Nanobody variants against a bacterial HEPN domain-containing protein

Target sequence: MTDNNKRPVETPAEWFRFADENWRVAERELTQDEPPARTICFLCQSAAEKYLKGYLIARGWTLEKTHDIIRLLELCQAHDSRFAALLPDGAVLNEYITAGRYLGDVSGETLERDDADEALRIVHSIRDMIFAPAPIANQ

Starting nanobody, numbered sequentially rather than by an antibody scheme: QLQLVESGGGLVQAGGSMRLSCAASGTVGIILMGWHRQAPGKQRELVAKILDRFPDYDDSVKGRFTISRDNTKNTVYLQMNSLKVEDTAVYYCAAAKRQRGPWDYWGQGTQVTVSS

Co-folded model of the target and the binder:
């Protein structure tokens, strides 16, 4: 039997494309009069995860099966120290790992628009960090 | 079901140090832990909170107090240094299922008295 754990590693561009899908749906749903905050927060966690994985795979990382945004940011920090500033944001997103998976998860039942706004802001910060030009001053 | 059991506290002279501990049992779905205090005649106020390993402090205690969390013992600590008479209060451990609150669980409180 072949080792099913050796799945094809998607290209960085494919990871970014899937992340973009989650992010754009989250943004669109936030415009609703009663946005589905729980779903938006879950999509933001999912988008952040995929953006960070794409960034790491572009730099030779071997894919790990993890949803932990703090873990992923720590790995990114080894390549670009600016990611350290996002670590507390990773803790915010980690609350949402299960938000779309289980009814009865007590953390997910009280999510509101402000939580969704914050989650999207964090996704924007991650995207800016990944796609912004490197600082010129440091050789 | 979560129970918070505080320990530490007591009488200490100004300038001294004290360490509070709060052990949590049955930690289902807890995201945030923290310490509040209530001085006589005042409203209960947040002193420090910790999300994962990332602390946040009230300005009145920055540089003097340190919150930390030990996941192997399900315990949160508040190390209080350079204590002042105005730090005299009942200190409450608290825990929340959400980072934005509300605080869902409270300990019984422990008295800290700082004498001049």
């Amino acid at each position: 039997m072949t080792d099913n754990n050796k799945r094809p590693v998607e290209t960085p561009a494919e990871w970014f494309r899937f992340a973009d899908e989650n992010w754009r749906v989250a943004e669109r749903e936030l415009t609703q009069d009663e946005p589905p905050a729980r779903t938006i927060c879950f999509l933001c966690q999912s988008a952040a995860e995929k953006y960070l994985k794409g960034y790491l795979i572009a730099r030779g990382w071997t894919l790990e099966k993890t949803h932990d945004i703090i873990r992923l940011l720590e790995l990114c920090q080894a390549h670009d120290s600016r990611f350290a500033a996002l670590l507390p944001d990773g803790a915010v997103l980690n609350e949402y790992i299960t938000a779309g998976r289980y009814l009865g998860d007590v953390s997910g039942e009280t999510l509101e628009r402000d939580d969704a706004d914050e989650a999207l802001r964090i996704v924007h910060s991650i995207r800016d960090m990944i796609f912004a030009p490197a600082p010129i001053a440091n050789q | 079901q979560l129970q918070l059991v505080e320990s530490g506290g007591g009488l200490v002279q100004a300038g001294g140090s004290m360490r509070l501990s709060c052990a949590a049992s049955g930690t289902v779905g807890i995201i945030l832990m923290g310490w509040h205090r209530q001085a006589p005649g005042k409203q209960r106020e947040l002193v420090a909170k910790i999300l994962d390993r990332f602390p946040d402090y009230d300005d009145s205690v920055k540089g003097r107090f340190t919150i930390s969390r030990d996941n192997t013992k399900n315990t949160v600590y508040l190390q209080m240094n350079s204590l002042k008479v105005e730090d005299t209060a009942v200190y409450y451990c608290a825990a929340a299922k959400r980072q934005r609150g509300p605080w869902d669980y409270w300990g019984q409180g422990t008295q800290v008295t700082v004498s001049s």

All structures and effects on binding here are computed predictions, presumably reasonable but not measured.

1. Problem: In the starting binder, R53 in CDR2 forms a salt bridge with target E74, while Q99 in CDR3 rests against target V92 and E95, hydrogen bonding to E95 and the V92 backbone. How does R53W + Q99R compare with this parent? Solution: It is predicted to impair binding severely, and no reliable binding mode emerges. Tryptophan cannot keep the salt bridge and arginine may fit poorly at 99, but their effects are not separated.

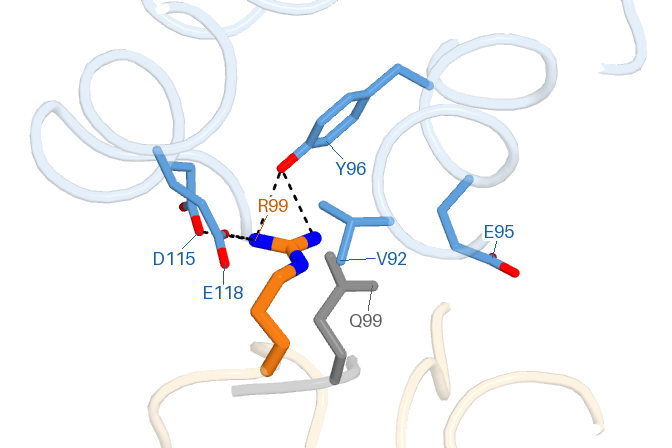
Q99R near target V92, E95 and Y96, with the old side chain gray, the new one orange and target residues blue. Each close-up shows one of several predicted models, with close polar atoms joined by dashes; the description keeps to bonds found in a majority of the models.

2. Problem: Binder R98 in CDR3 pairs with target E95 and D115, touches L111 and hydrogen bonds to the T110 backbone. Its neighbor Q99 meets target V92 and E95. What does R98N + Q99Y do? Solution: The calculation strongly disfavors it and leaves the binder's placement uncertain. Asparagine lacks arginine's reach and charge, a likely cost, though the bulky tyrosine may contribute.

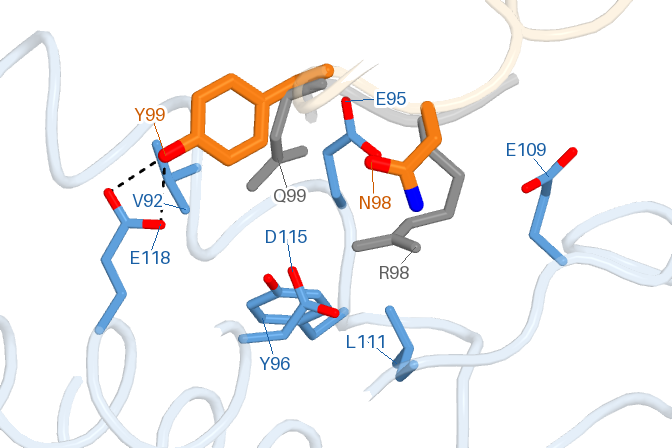
R98N + Q99Y beside target V92, E95, L111 and D115.

3. Problem: Binder R100 in CDR3 lies against target D114 and D115 and forms salt bridges with D115 and E118. What follows from R100Y? Solution: This mutation is predicted to be very damaging, with no dependable complex. In this parent, removing a positive charge probably leaves the acidic helix too poorly complemented.

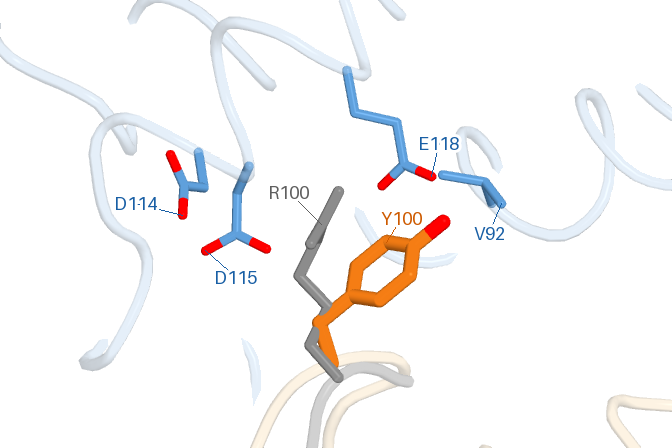
R100Y overlaid on the parent's pose, near target D114, D115 and E118.

4. Problem: Binder F54 in CDR2 nestles against target L87, P88 and A91, and binder Q99 contacts target V92 and E95. How does F54Y + Q99F fare? Solution: Predicted binding is far poorer, and the contacts cannot be assigned. Tyrosine brings a hydroxyl to a nonpolar patch, while phenylalanine gives up glutamine's side-chain hydrogen bonding. Either could be responsible.

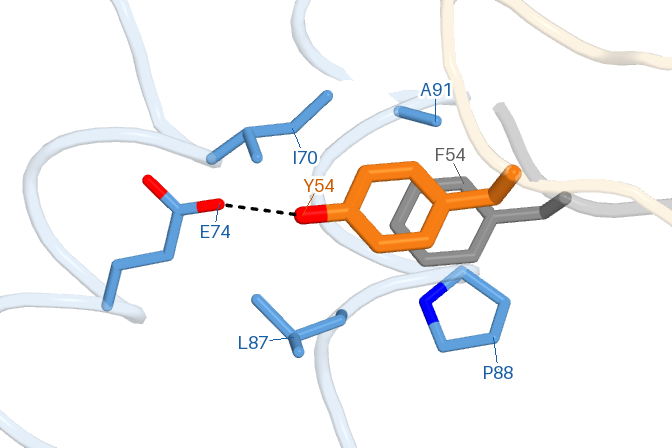
F54Y among target I70, L87, P88 and A91.

5. Problem: Binder R53 pairs with E74 on a target helix. What is the effect of R53V alone? Solution: It is strongly disfavored by the calculation, which finds no convincing arrangement. A short, neutral valine cannot replace the salt bridge, suggesting that this charge pair helps anchor CDR2.

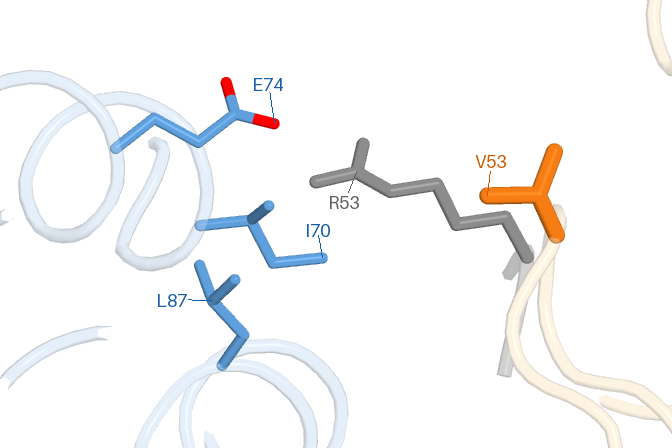
R53V overlaid on the parent's pose, near target I70, E74 and L87.

6. Problem: Binder F54 covers target L87, P88 and A91, while binder R98 engages target E95, T110, L111 and D115. What happens with F54N + R98P? Solution: The pair is predicted to impair binding greatly, leaving no trustworthy interface. Plausibly both mutations hurt: asparagine gives up nonpolar surface, and proline removes a charge while constraining the CDR3 backbone.

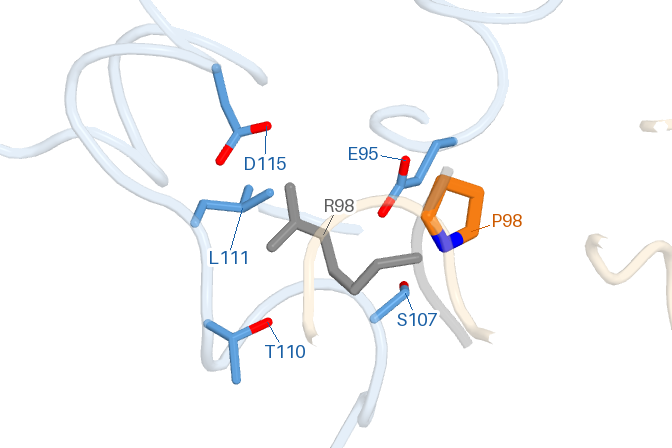
R98P overlaid on the parent's pose, near target E95, T110, L111 and D115.

7. Problem: Binder G29 in CDR1 has no consistent target contact, and binder R100 meets target D114, D115 and E118. How does G29R + R100Y compare with the parent? Solution: It is predicted to improve binding and becomes the new parent. The binder shifts, with R29 forming a salt bridge to target D115 and a backbone hydrogen bond to E109. Y100 lies against target E118 and R121 and hydrogen bonds to D89 and, through its own backbone, E118. Binder R98 trades target E95 and T110 for E112 and D114, and target A91 now meets binder D52 instead of F54. Since R100Y alone is disfavored, R29 probably takes over charge pairing at D115, freeing tyrosine to settle elsewhere. G29R alone is untested.

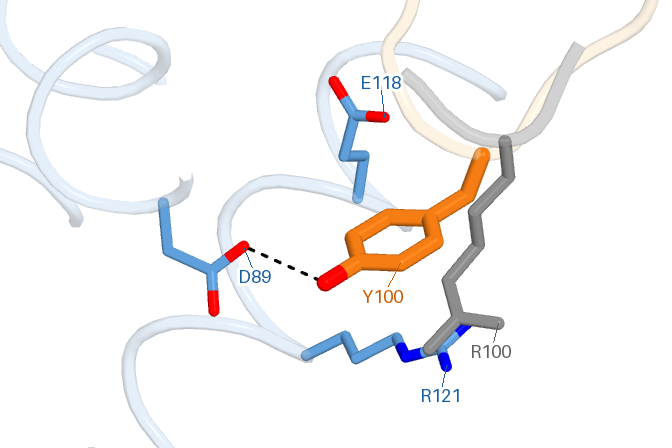
R100Y near target D89, E118 and R121, with the earlier binder overlaid on this candidate's pose.

8. Problem: Binder R98 now pairs with target E112 and D115, and binder Y100 contacts target D89, E118 and R121. What does R98H + Y100N do? Solution: It is predicted to be highly damaging, and the geometry is unresolved. Histidine is mostly neutral and both replacements are shorter, so either may fail to engage the former partners.

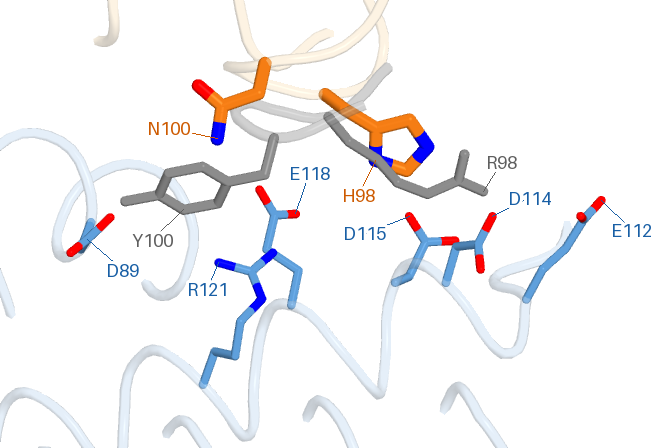
R98H + Y100N beside target D89, E112, D115, E118 and R121.

9. Problem: Besides its salt bridges to target E112 and D115, binder R98 leans on target D114. What is expected of R98Y? Solution: The calculation heavily disfavors it and gives no reliable placement. This single mutation suggests that bulk and a hydroxyl cannot substitute for a flexible, positive side chain among these carboxylates.

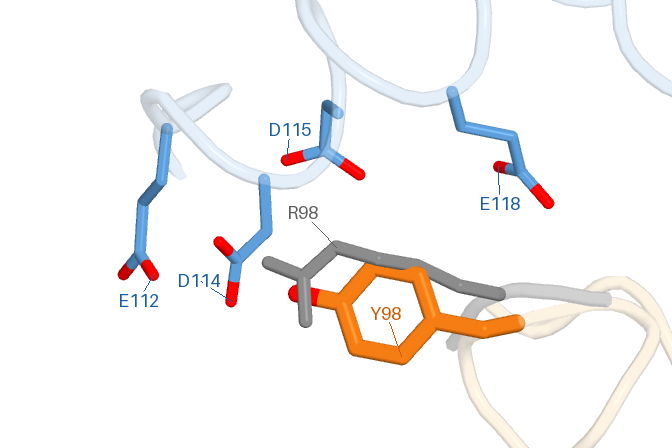
R98Y facing target E112, D114, D115 and E118.

10. Problem: Binder D52 in CDR2 touches target A91, while binder R98 bridges target E112 and D115. How does D52W + R98Y fare? Solution: Modelled binding falls sharply, without a credible complex. R98Y is already very damaging alone, so little can be inferred about tryptophan except that it offers no rescue.

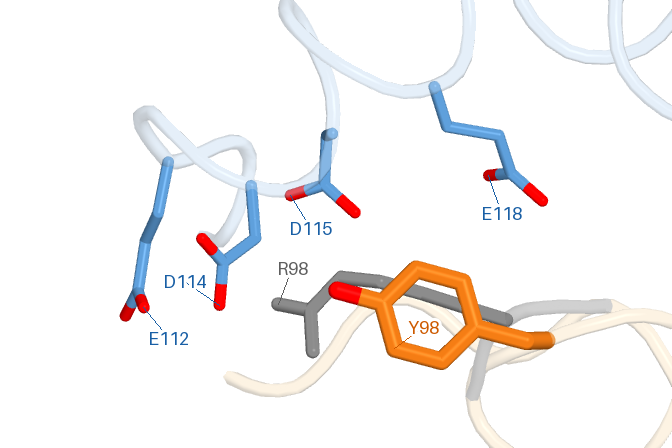
R98Y with target E112, D114, D115 and E118.

11. Problem: Binder L51 in CDR2 sits against target P88, A91 and V92, and binder R98 faces target E112, D114 and D115. What follows from L51N + R98E? Solution: This candidate is predicted to impair binding severely, and its position is uncertain. Glutamate is probably repelled by the acidic cluster. Any added cost of a polar residue at 51 is not isolated.

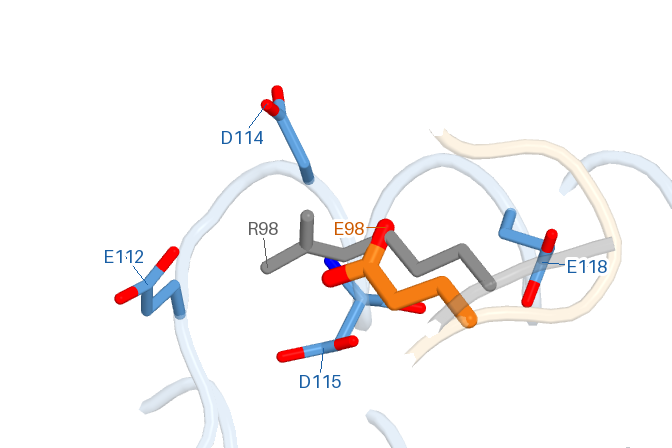
R98E overlaid on the parent's pose, near target E112, D114 and D115.

12. Problem: Binder I31 in CDR1 touches target E95, and binder F54 now rests on target I70, L87 and P88. What does I31V + F54K do? Solution: It is strongly disfavored by the calculation, with no settled binding mode. Placing charged lysine on a nonpolar patch seems the larger disturbance, although shortening I31 may also matter.

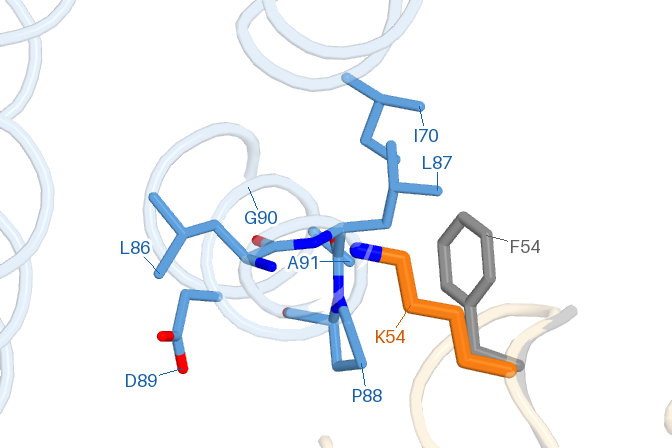
F54K overlaid on the parent's pose, near target I70, L87 and P88.

13. Problem: Binder R53 pairs with target E74, and neighboring F54 covers target I70, L87 and P88. How does R53L + F54M compare? Solution: The combination is predicted to be very damaging and yields no dependable contacts. Losing the salt bridge may suffice, as with R53V, so whether methionine could replace the ring remains open.

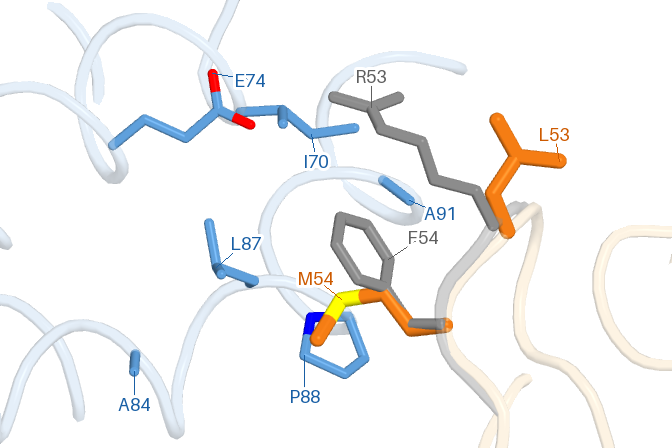
R53L + F54M overlaid on the parent's pose, near target I70, E74, L87 and P88.

14. Problem: Binder D52 lies against A91 on a target helix. What is the effect of D52R? Solution: It is predicted to impair binding. Arginine keeps the A91 contact and adds a salt bridge to target E95. Binder F54 and Q99 gain contact with target A91 and V92, respectively, while binder Y100 loses target R121. These contacts do not clearly explain the result, and an extra salt bridge evidently need not help.

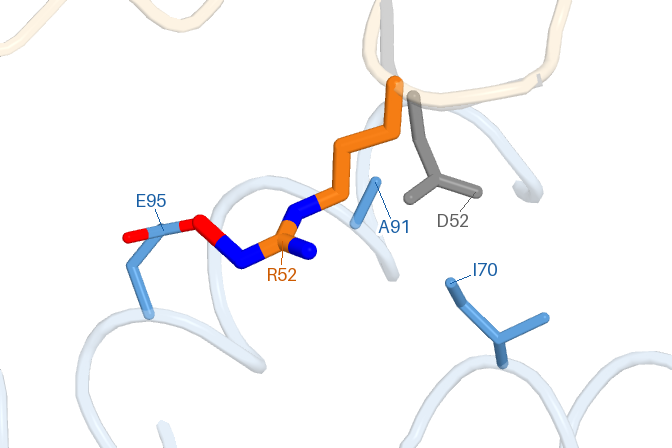
D52R beside target I70, A91 and E95.

15. Problem: The ring of binder F54 meets target I70, L87 and P88. What happens with F54E alone? Solution: Predicted binding suffers greatly, and no clear docking arrangement remains. A carboxylate is costly to strip of water and finds no partner in these side chains, which supports a need for hydrophobic character here.

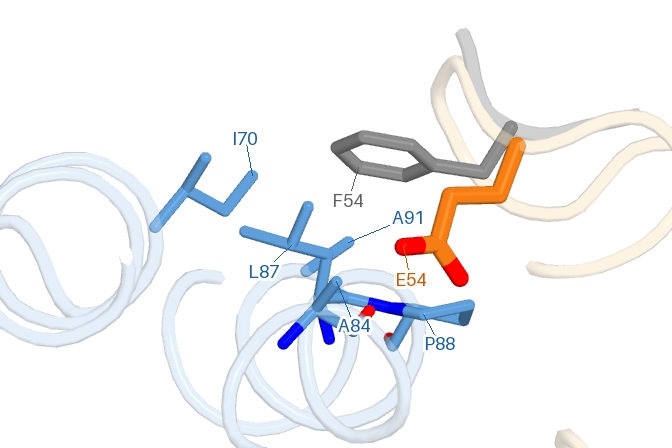
F54E overlaid on the parent's pose, near target I70, L87 and P88.

16. Problem: Binder L51 contacts target P88, A91 and V92. Binder Q99 hydrogen bonds to target D89 and, through its own backbone, E118. How does L51A + Q99K fare? Solution: It is favored by the calculation and becomes the parent. A51 touches only target P88, while K99 lies along P88 and V92, forms a salt bridge with D89 and keeps the backbone bond. Binder R29 gains packing with target E95, as does binder Y100 with target D89, and binder D52 moves from target A91 to I70. Alanine may let the loops seat better, but this candidate alone cannot apportion the credit.

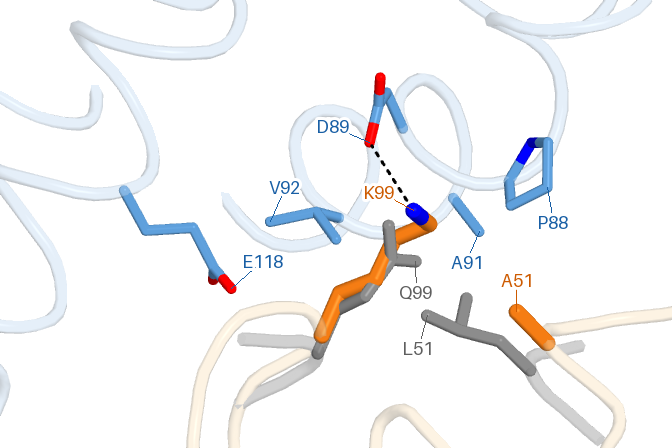
L51A + Q99K near target P88, D89, V92 and E118.

17. Problem: The backbone of binder T27 in CDR1 hydrogen bonds to target S107. Binder R98 pairs with target E112 and D115 and also touches D114 and E118. What does T27H + R98N do? Solution: It is predicted to be highly damaging, with the interface left undefined. Loss of arginine is the likely cause, consistent with every other replacement at 98, though histidine's share is unknown.

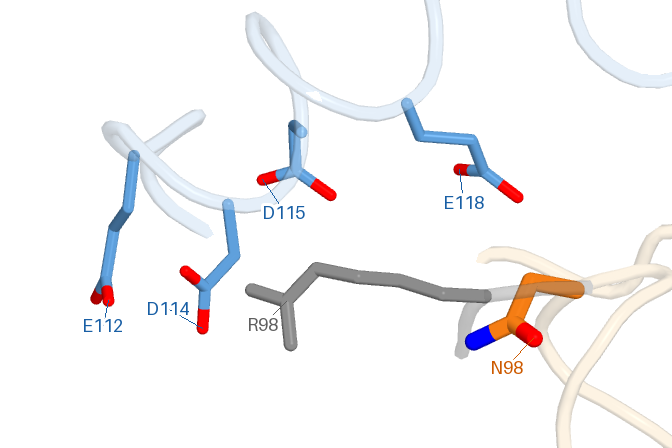
R98N facing target E112, D114, D115 and E118.

18. Problem: Binder K99 pairs with target D89, lies along P88 and V92, and makes a backbone hydrogen bond to E118. What follows from K99Q? Solution: The reversion is predicted to be advantageous and is kept. Glutamine hydrogen bonds to target D89 and retains the backbone bond. The contacts alone do not explain the gain, but a neutral amide may cost less to bury. This candidate differs from candidate 7 only by L51A, so alanine accounts for the predicted advance over that design.

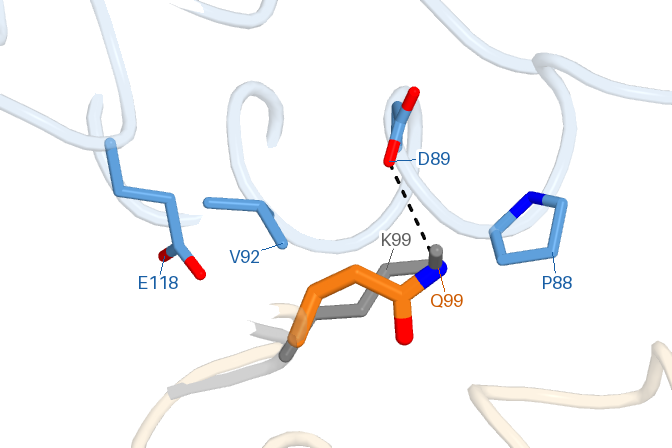
K99Q beside target P88, D89, V92 and E118.

The best design overall is candidate 18, carrying G29R + L51A + R100Y, and it is predicted to bind far better than the start. Its sequence is: QLQLVESGGGLVQAGGSMRLSCAASGTVRIILMGWHRQAPGKQRELVAKIADRFPDYDDSVKGRFTISRDNTKNTVYLQMNSLKVEDTAVYYCAAAKRQYGPWDYWGQGTQVTVSS

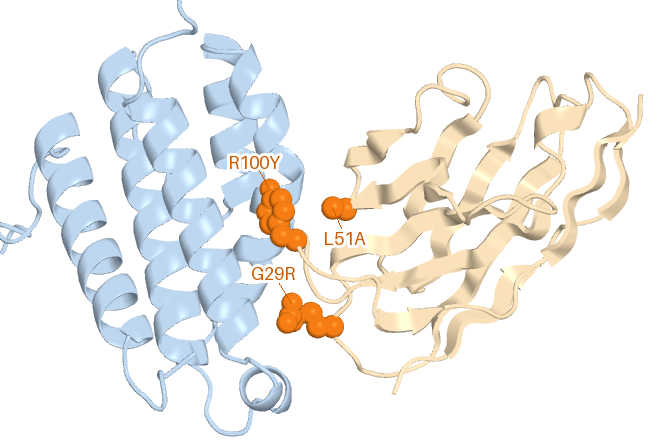
The whole final complex, with the target pale blue, the binder pale orange and side chains that differ from the start as orange spheres.

Against this target, the predictions favor long, positive side chains at particular acidic sites: binder R98 at target E112 and D115, binder R29 at target D115, and binder R53 at target E74. They also favor a hydrophobic ring, binder F54, on target I70, L87 and P88, and small alanine over leucine at binder position 51. Binder I31 adds packing against target V92 and E95, though it is never tested alone.

Around target D89 and E118, the preferred binder residues are neutral hydrogen bonders, Q99 and Y100, with the tyrosine favored only alongside R29. The predictions argue against replacing R53 or R98, putting a charge at 54, or removing R100 without another partner for target D115. They also caution against adding positive charge simply because the target is acidic: arginine at 52 and lysine at 99 each form a modelled salt bridge, yet rank below aspartate and glutamine, respectively.